# Side-chain substitutions in a minibinder against nitric oxide synthase

The target is nitric oxide synthase, possibly a single domain of it: MQVSIIYDSVFGNTERIARAIGSAFAPQDVQIIKITAADPAQVSAADLLIVGSPTRGFKATPAINTFLAKIPAQGLKGIKTAAFDTRIAENDISNKLLRFLMKTFGYAAHPIATRLQKKGGTQVSAPEGFYVEDSRGPLKNREPERATEWAKSILSSGKFS

The starting design is a minibinder of 63 residues: SDAEDDKAFVSDEEFNEFLAEMEKKKSKEEFAEFRREATALYRALKAKHRKEMREHRASKAAQ

Modelled complex:
Amino acid sequence: MQVSIIYDSVFGNTERIARAIGSAFAPQDVQIIKITAADPAQVSAADLLIVGSPTRGFKATPAINTFLAKIPAQGLKGIKTAAFDTRIAENDISNKLLRFLMKTFGYAAHPIATRLQKKGGTQVSAPEGFYVEDSRGPLKNREPERATEWAKSILSSGKFS
Amino acid sequence: SDAEDDKAFVSDEEFNEFLAEMEKKKSKEEFAEFRREATALYRALKAKHRKEMREHRASKAAQ
Repeated sequence: MQVSIIYDSVFGNTERIARAIGSAFAPQDVQIIKITAADPAQVSAADLLIVGSPTRGFKATPAINTFLAKIPAQGLKGIKTAAFDTRIAENDISNKLLRFLMKTFGYAAHPIATRLQKKGGTQVSAPEGFYVEDSRGPLKNREPERATEWAKSILSSGKFS
Repeated sequence: SDAEDDKAFVSDEEFNEFLAEMEKKKSKEEFAEFRREATALYRALKAKHRKEMREHRASKAAQ
């Protein structure tokens, strides 16, 4: 089984999550690929494609969006997909209006998941968010461990044989 | 650039569409107050986003 984890990271938090996700797989089975090294024409080499981005301005980074747009139509046919982001938890935001805006405009992982599915991928997990204390980090306590467990749950789902 | 950074942010058009939807749901007085507060917050978040992206680019250039 080949797992590809493609991520963008501005302040390092999403990179730490991507590496924690990768740790759930045997090292010979996983490639962790920074968005600057990702090739949209090579996505078909994976059995499982996981794509992650920080949520910035309620969106994925431009590099992630460009990469997803460049995947050929049906380029993910037969490939299992999952998406994640890093985000500030709504309960940590004291400003009611900001909480309302975050609920309204949302986070990066759901649009990433939708675009992967539109390119032919089979979504194998709901989009997941991992929490940072602030936009620059650090990650909330135990979020790397939660990311590893999320990845193990994908692996144990029995959708890979 | 600020223009490139803005692509990773809710656009002015998206925000104005949101305000238009909220206008339908609020009285004139409620909407006037909401619009002021939401616009001020949107502008502050956009400025923070731009500052963080400029600082990030400066940090990468120094490496």

The site has a largely hydrophobic region, where the target's helical residues Leu97, Leu98, Phe100, Leu101, Thr104 and Phe105 lie alongside loop residue Phe58. Other loop positions offer polar groups, including Arg56, Lys59, Ser135, Arg136 and the backbone of Gly57. The binder meets this surface with its second and third helices, the end of its first, and the loop that follows.

All structures and changes in binding described here come from computation, not experiment. Each variant is compared with its parent, the best design up to that point.

## Leu41 to Phe

Changing Leu41 to Phe in the binder's third helix is predicted to be damaging. The leucine nestles against the target's Leu97, Leu98 and Leu101, whereas the variant cannot be placed with confidence. A rigid ring may fit poorly among these leucines, despite being hydrophobic. The parent is kept.

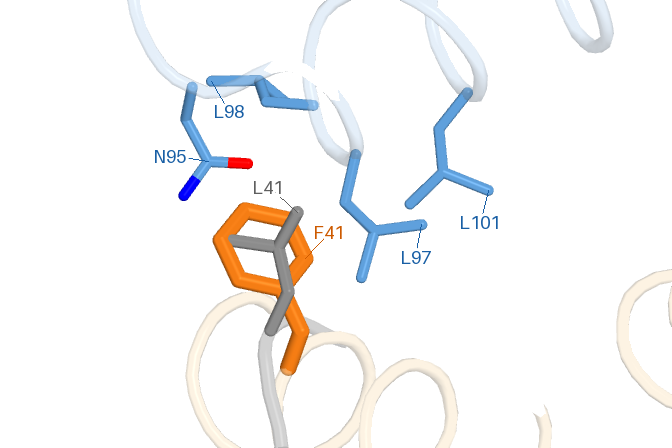
Leu41 to Phe near target Leu97, Leu98 and Leu101, with the old side chain gray, the new one orange and target residues blue. Only one of the repeated predictions is pictured each time, with dashes for its possible hydrogen bonds; the text goes by what most predictions agree on, which may be fewer bonds.

## Glu37 to Trp

With Glu37 changed to Trp, also in the third helix, the design is expected to be a weaker binder. The glutamate only grazes the target's Leu97. Tryptophan offers more hydrophobic surface, but no dependable complex emerges, and so faint an original contact does not explain why. Glu37 stays.

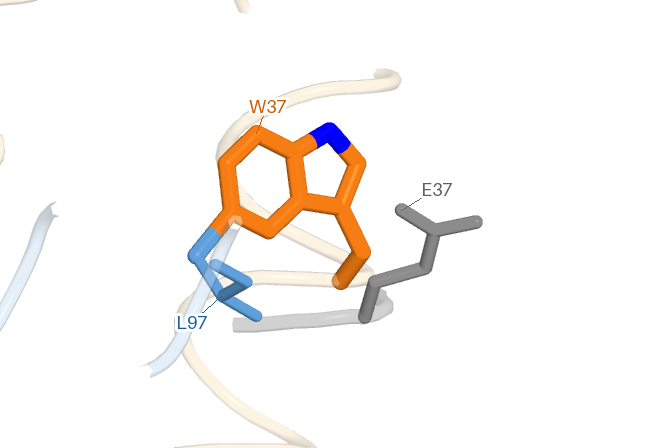
Glu37 to Trp beside target Leu97.

## Glu14 to Trp

Substituting Trp for Glu14 in the second helix makes binding less likely, by the model. The glutamate forms a salt bridge with the target's Lys59, and with tryptophan the binding geometry becomes uncertain. Loss of the charge, added bulk or both could be responsible, and the substitution is dropped.

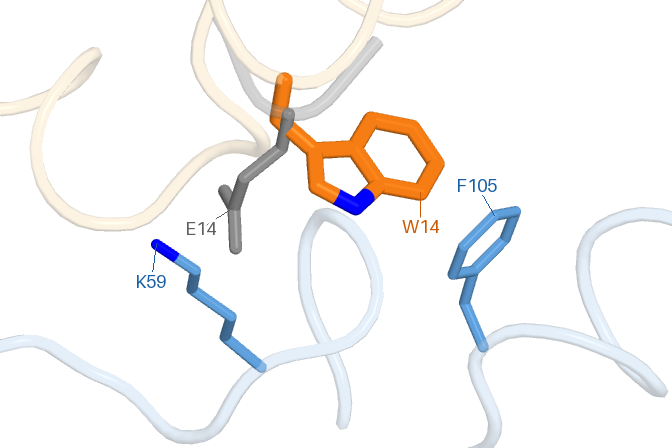
Glu14 to Trp with target Lys59 and Phe105.

## Phe9 to Leu

Phe9 to Leu, in the loop after the binder's first helix, is predicted to be damaging. The parent's ring rests on the target's Gly57, while the leucine variant has no reliable placement. Glycine leaves its backbone exposed, and a flat ring probably covers that surface better than a branched chain. Phe9 remains.

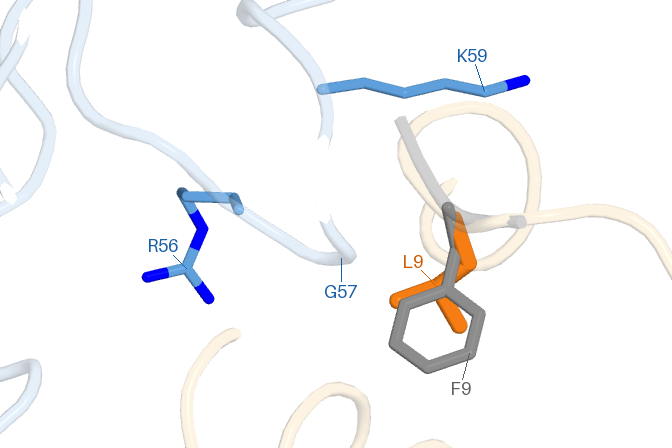
Phe9 to Leu near target Arg56, Gly57 and Lys59.

## Glu55 to Asp

Glu55 to Asp, late in the third helix, is predicted to be tolerated, leaving binding about the same. Both side chains form a salt bridge with the target's Arg136, so the pairing appears to accommodate an acid shorter by one methylene. With no gain, the parent keeps its glutamate.

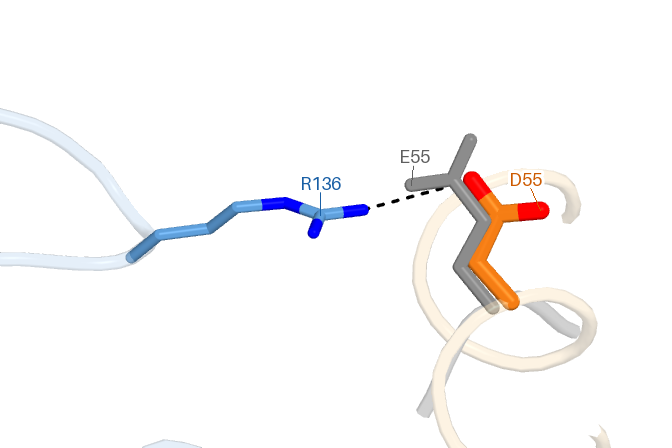
Glu55 to Asp opposite target Arg136.

## Glu55 to Lys

The Glu55 to Lys variant is expected to be a weaker binder. A positive charge replaces the acid that paired with the target's Arg136, and the model cannot settle on a complex. Repulsion in place of attraction is a plausible cause. The lysine is not retained.

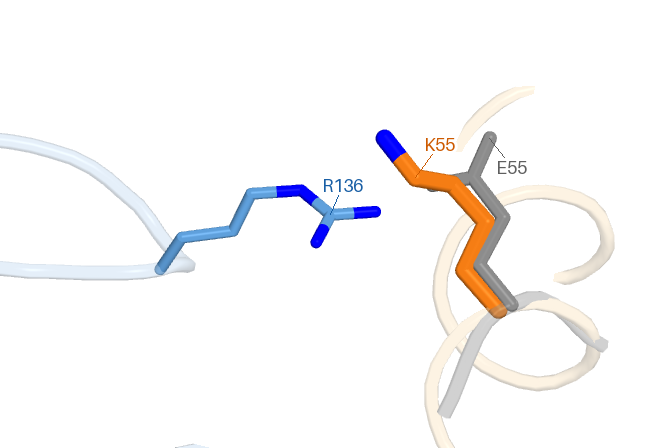
Glu55 to Lys near target Arg136, with the variant laid onto the parent's pose.

## Glu55 to Ser

By the model, changing Glu55 to Ser makes the design less likely to bind. Serine is polar but too short and uncharged to reproduce the salt bridge to the target's Arg136, and the variant's position is uncertain. This suggests that losing the acid is costly even without repulsion, so Glu55 stays.

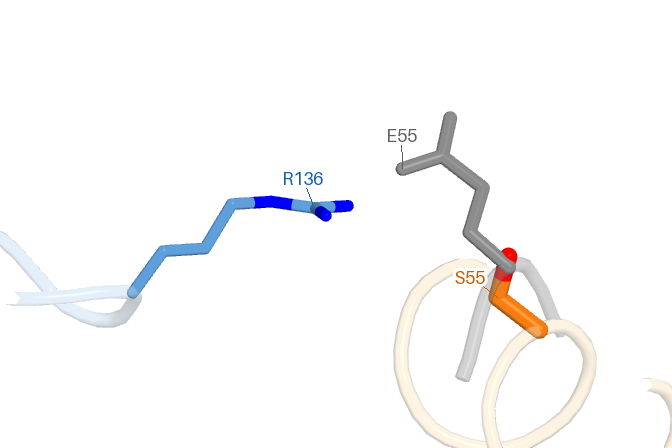
Glu55 to Ser with target Arg136.

## Phe9 to Val

Replacing Phe9 with Val is expected to give a weaker binder. Valine has even less surface than leucine to lay over the target's Gly57, and again no trustworthy arrangement results. Both substitutions point to a need for a broad ring in this loop, and the parent stands.

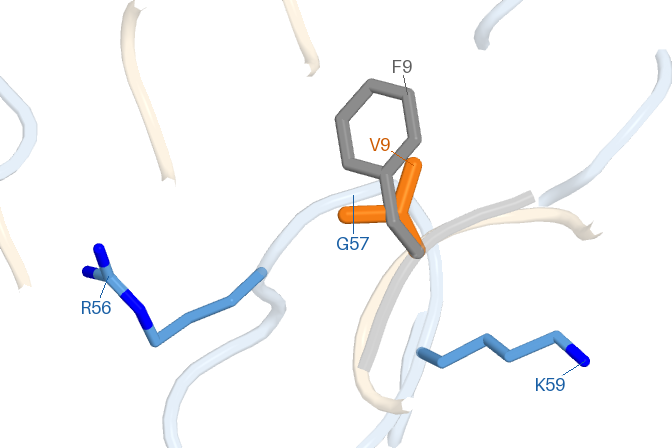
Phe9 to Val near target Arg56, Gly57 and Lys59.

## Glu52 to Leu

Glu52 to Leu in the third helix is predicted to be damaging. On the target, the glutamate forms a salt bridge with Arg56, hydrogen-bonds to Ser135 and leans on Phe11, though it also lies near the like-charged Asp134. The leucine variant is not confidently docked. The polar bonds are probably worth more than relief from that repulsion, and Glu52 is kept.

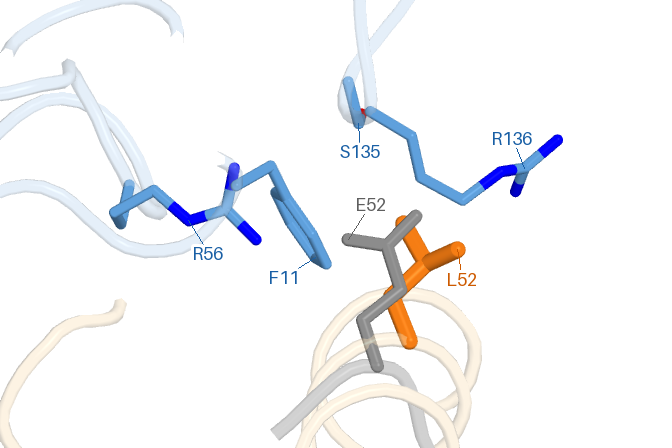
Glu52 to Leu among target Phe11, Arg56, Ser135 and Arg136.

## Leu45 to Phe

With Leu45 changed to Phe, binding is less likely, by the model. This third-helix leucine fits against the target's Phe58 and Leu98, and the larger residue leaves the complex poorly defined. As at position 41, one helical turn away, there may be too little room for a ring. Leucine stays.

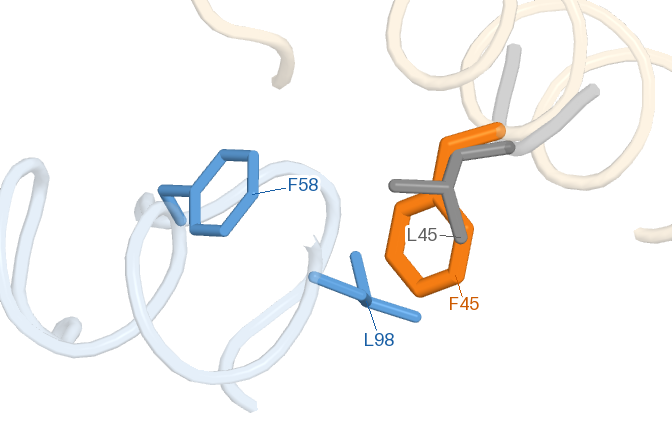
Leu45 to Phe beside target Phe58 and Leu98.

## Glu55 to Arg

Glu55 to Arg is expected to yield a weaker binder and is set aside. It puts a positive group where the parent has a salt bridge to the target's Arg136, and the model offers no firm placement. Of the replacements tried here only Asp is tolerated, which implies that negative charge matters more than exact length.

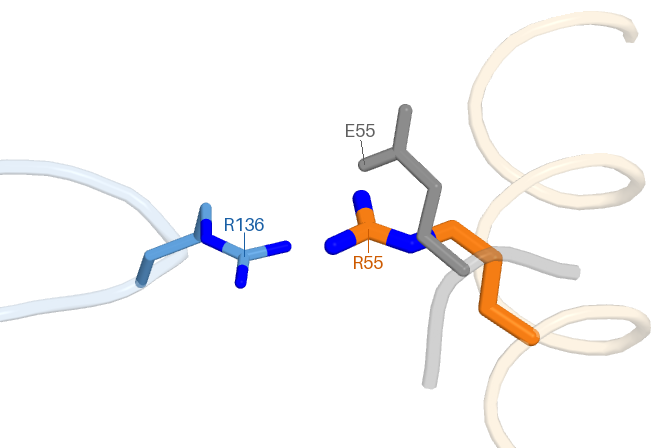
Glu55 to Arg opposite target Arg136.

## Ala8 to Asn

Changing Ala8 to Asn at the end of the first helix is predicted to be damaging. The alanine's methyl group touches the target's Pro62, while the variant's binding mode is unresolved. A larger, polar side chain may crowd this close approach. The parent is unchanged.

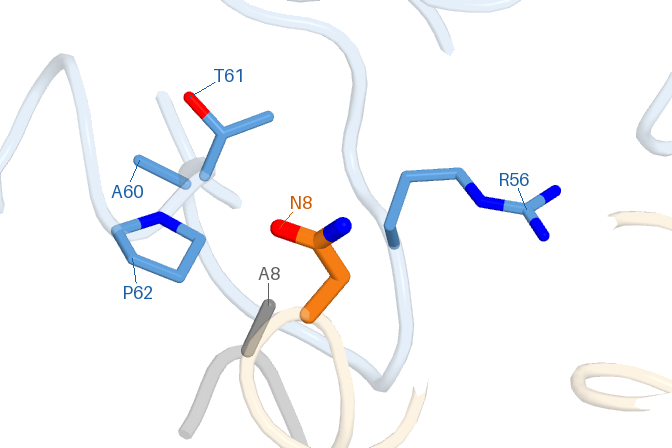
Ala8 to Asn near target Arg56, Thr61 and Pro62.

## Val10 to Leu

Val10 to Leu, in the binder's loop, is predicted to be advantageous. Both residues make a backbone-to-backbone hydrogen bond with the target's Gly57 and press against its Phe58 and Phe105. The partners are the same, so the longer leucine may simply fill the space by these rings better. Although the binder's Glu52 loses contact with target Phe11, this variant becomes the parent.

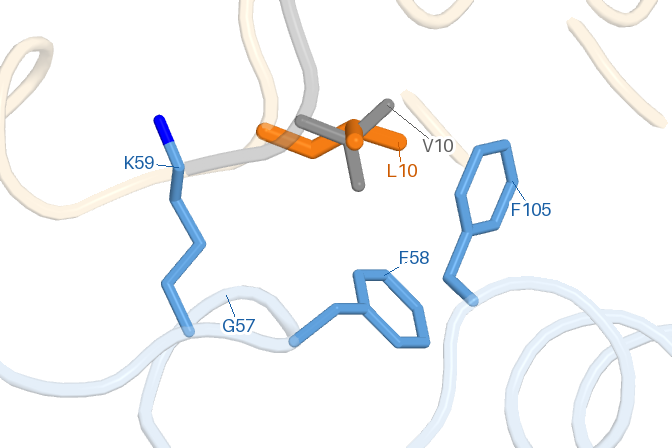
Val10 to Leu in the binder, with target Gly57, Phe58 and Phe105.

## Met22 to Gln

The Met22 to Gln variant is expected to be a stronger binder. Glutamine lies against the target's Phe100 from the second helix, as methionine did, but has a polar tip better suited to solvent. Elsewhere, the binder's Glu52 no longer sits close to the like-charged target Asp134. Either difference might help, though the contacts do not establish the cause. Gln22 joins Leu10 in the parent.

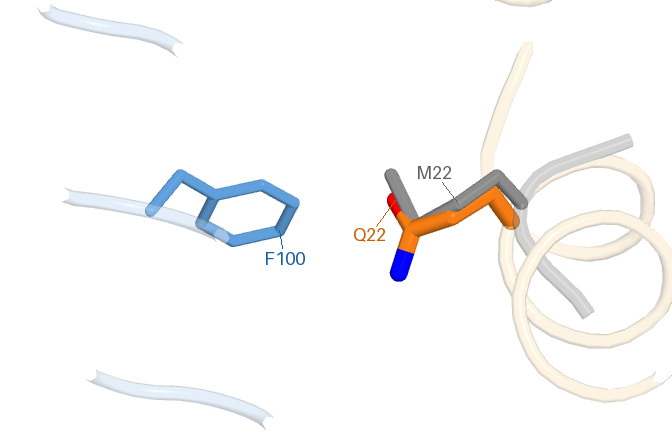
Met22 to Gln against target Phe100.

## His56 to Ile

His56 to Ile, toward the end of the third helix, lowers the likelihood of binding, by the model. Isoleucine preserves packing with the target's Val10 and Phe11 but cannot make histidine's hydrogen bond to the backbone of that valine. The binder's Met53 also loses target Val10, and its Glu52 trades packing on target Arg136 for Phe11. The missing hydrogen bond is a likely cause, and His56 is retained.

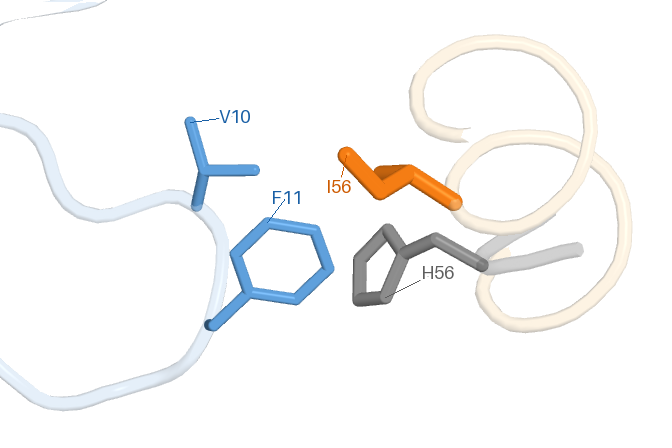
His56 to Ile beside target Val10 and Phe11.

## Phe18 to Leu

Substituting Leu for Phe18 in the second helix is expected to give a weaker binder. The ring spans the target's Phe100, Leu101, Thr104 and Phe105, whereas leucine reaches only the two phenylalanines. The smaller side chain apparently leaves this patch underfilled, so Phe18 stays.

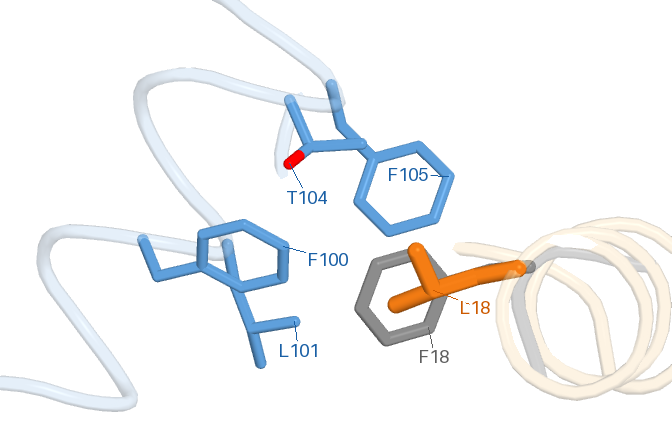
Phe18 to Leu among target Phe100, Leu101, Thr104 and Phe105.

## Phe34 to Ile

Phe34 to Ile in the third helix is predicted to be severely damaging. Phenylalanine covers the target's Leu97 and Phe100, but isoleucine makes no lasting contact with the target. The ring's reach seems essential here, and the substitution is discarded.

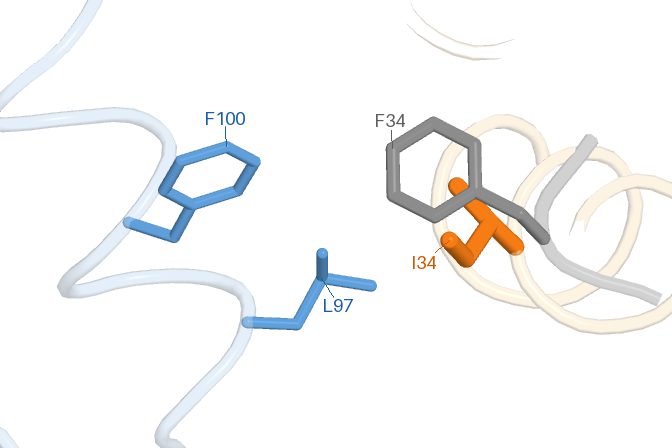
Phe34 to Ile near target Leu97 and Phe100.

## Ala8 to Gly

With Ala8 changed to Gly, the design is more likely to bind, by the model. Packing on the target's Pro62 gives way to glancing contacts with its Arg56, Gly57, Lys59 and Pro62, and the binder's Glu52 stops packing on target Arg136. These contacts do not readily explain the gain. Given the result with asparagine, a smaller, more flexible residue may let the adjoining loop settle better. Gly8 is carried forward.

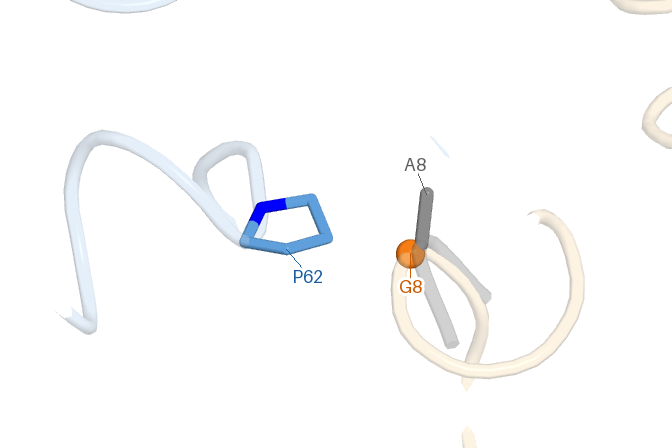
Ala8 to Gly beside target Pro62.

## Lys48 to Pro

Lys48 to Pro, within the third helix, is expected to produce a much weaker binder. Lysine hydrogen-bonds to the target's Ser135, while proline holds no steady contact. Nearby, the binder's Leu45 loses target Leu98, and its His49 and Glu52 lose their hydrogen bonds to target Arg56 and Ser135, respectively. New contacts from binder Lys7 to target Asn65 and binder Lys60 to target Thr36 do not compensate. Proline lacks a backbone NH and probably distorts the helix, so Lys48 is kept.

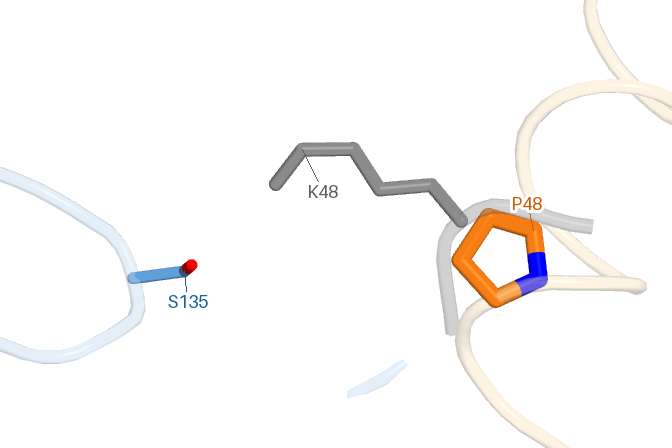
Lys48 to Pro near target Ser135.

## The final design

The best design combines Val10 to Leu, Met22 to Gln and Ala8 to Gly. It is expected to be a much stronger binder than the starting design, and its interface is modelled with confidence.

Its sequence is: SDAEDDKGFLSDEEFNEFLAEQEKKKSKEEFAEFRREATALYRALKAKHRKEMREHRASKAAQ

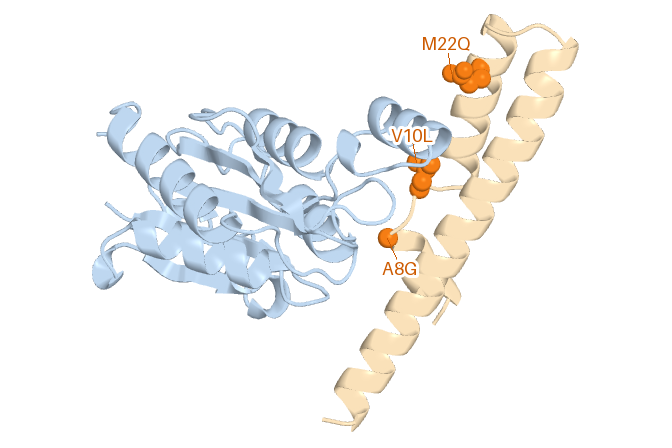
The final complex, with the target pale blue, the binder pale orange and the changed side chains as orange spheres.

## What this target wants from a binder

The predictions favor hydrophobic side chains matched in shape to each part of the site. Aromatic rings suit binder positions 18 and 34, against the target's helical patch around Phe100, and position 9, over target Gly57. Leucine suits positions 41 and 45, against the target's leucines and Phe58, and position 10, which also makes a backbone hydrogen bond to target Gly57. Glycine is preferred at binder position 8 and glutamine at 22.

On the polar side, they favor acids at binder positions 14, 52 and 55, facing target Lys59, Arg56 and Arg136, respectively, with either Glu or Asp serving at 55. They also favor keeping the hydrogen bonds from binder His56 to the backbone of target Val10 and from binder Lys48 to target Ser135, although the proline result cannot separate that last bond from helix shape.

The changes to avoid in the binder, by these predictions, are removing or reversing those negative charges, swapping the aromatic rings for smaller aliphatic groups, adding bulk at 8, 37, 41 or 45, and putting proline in the middle of the third helix.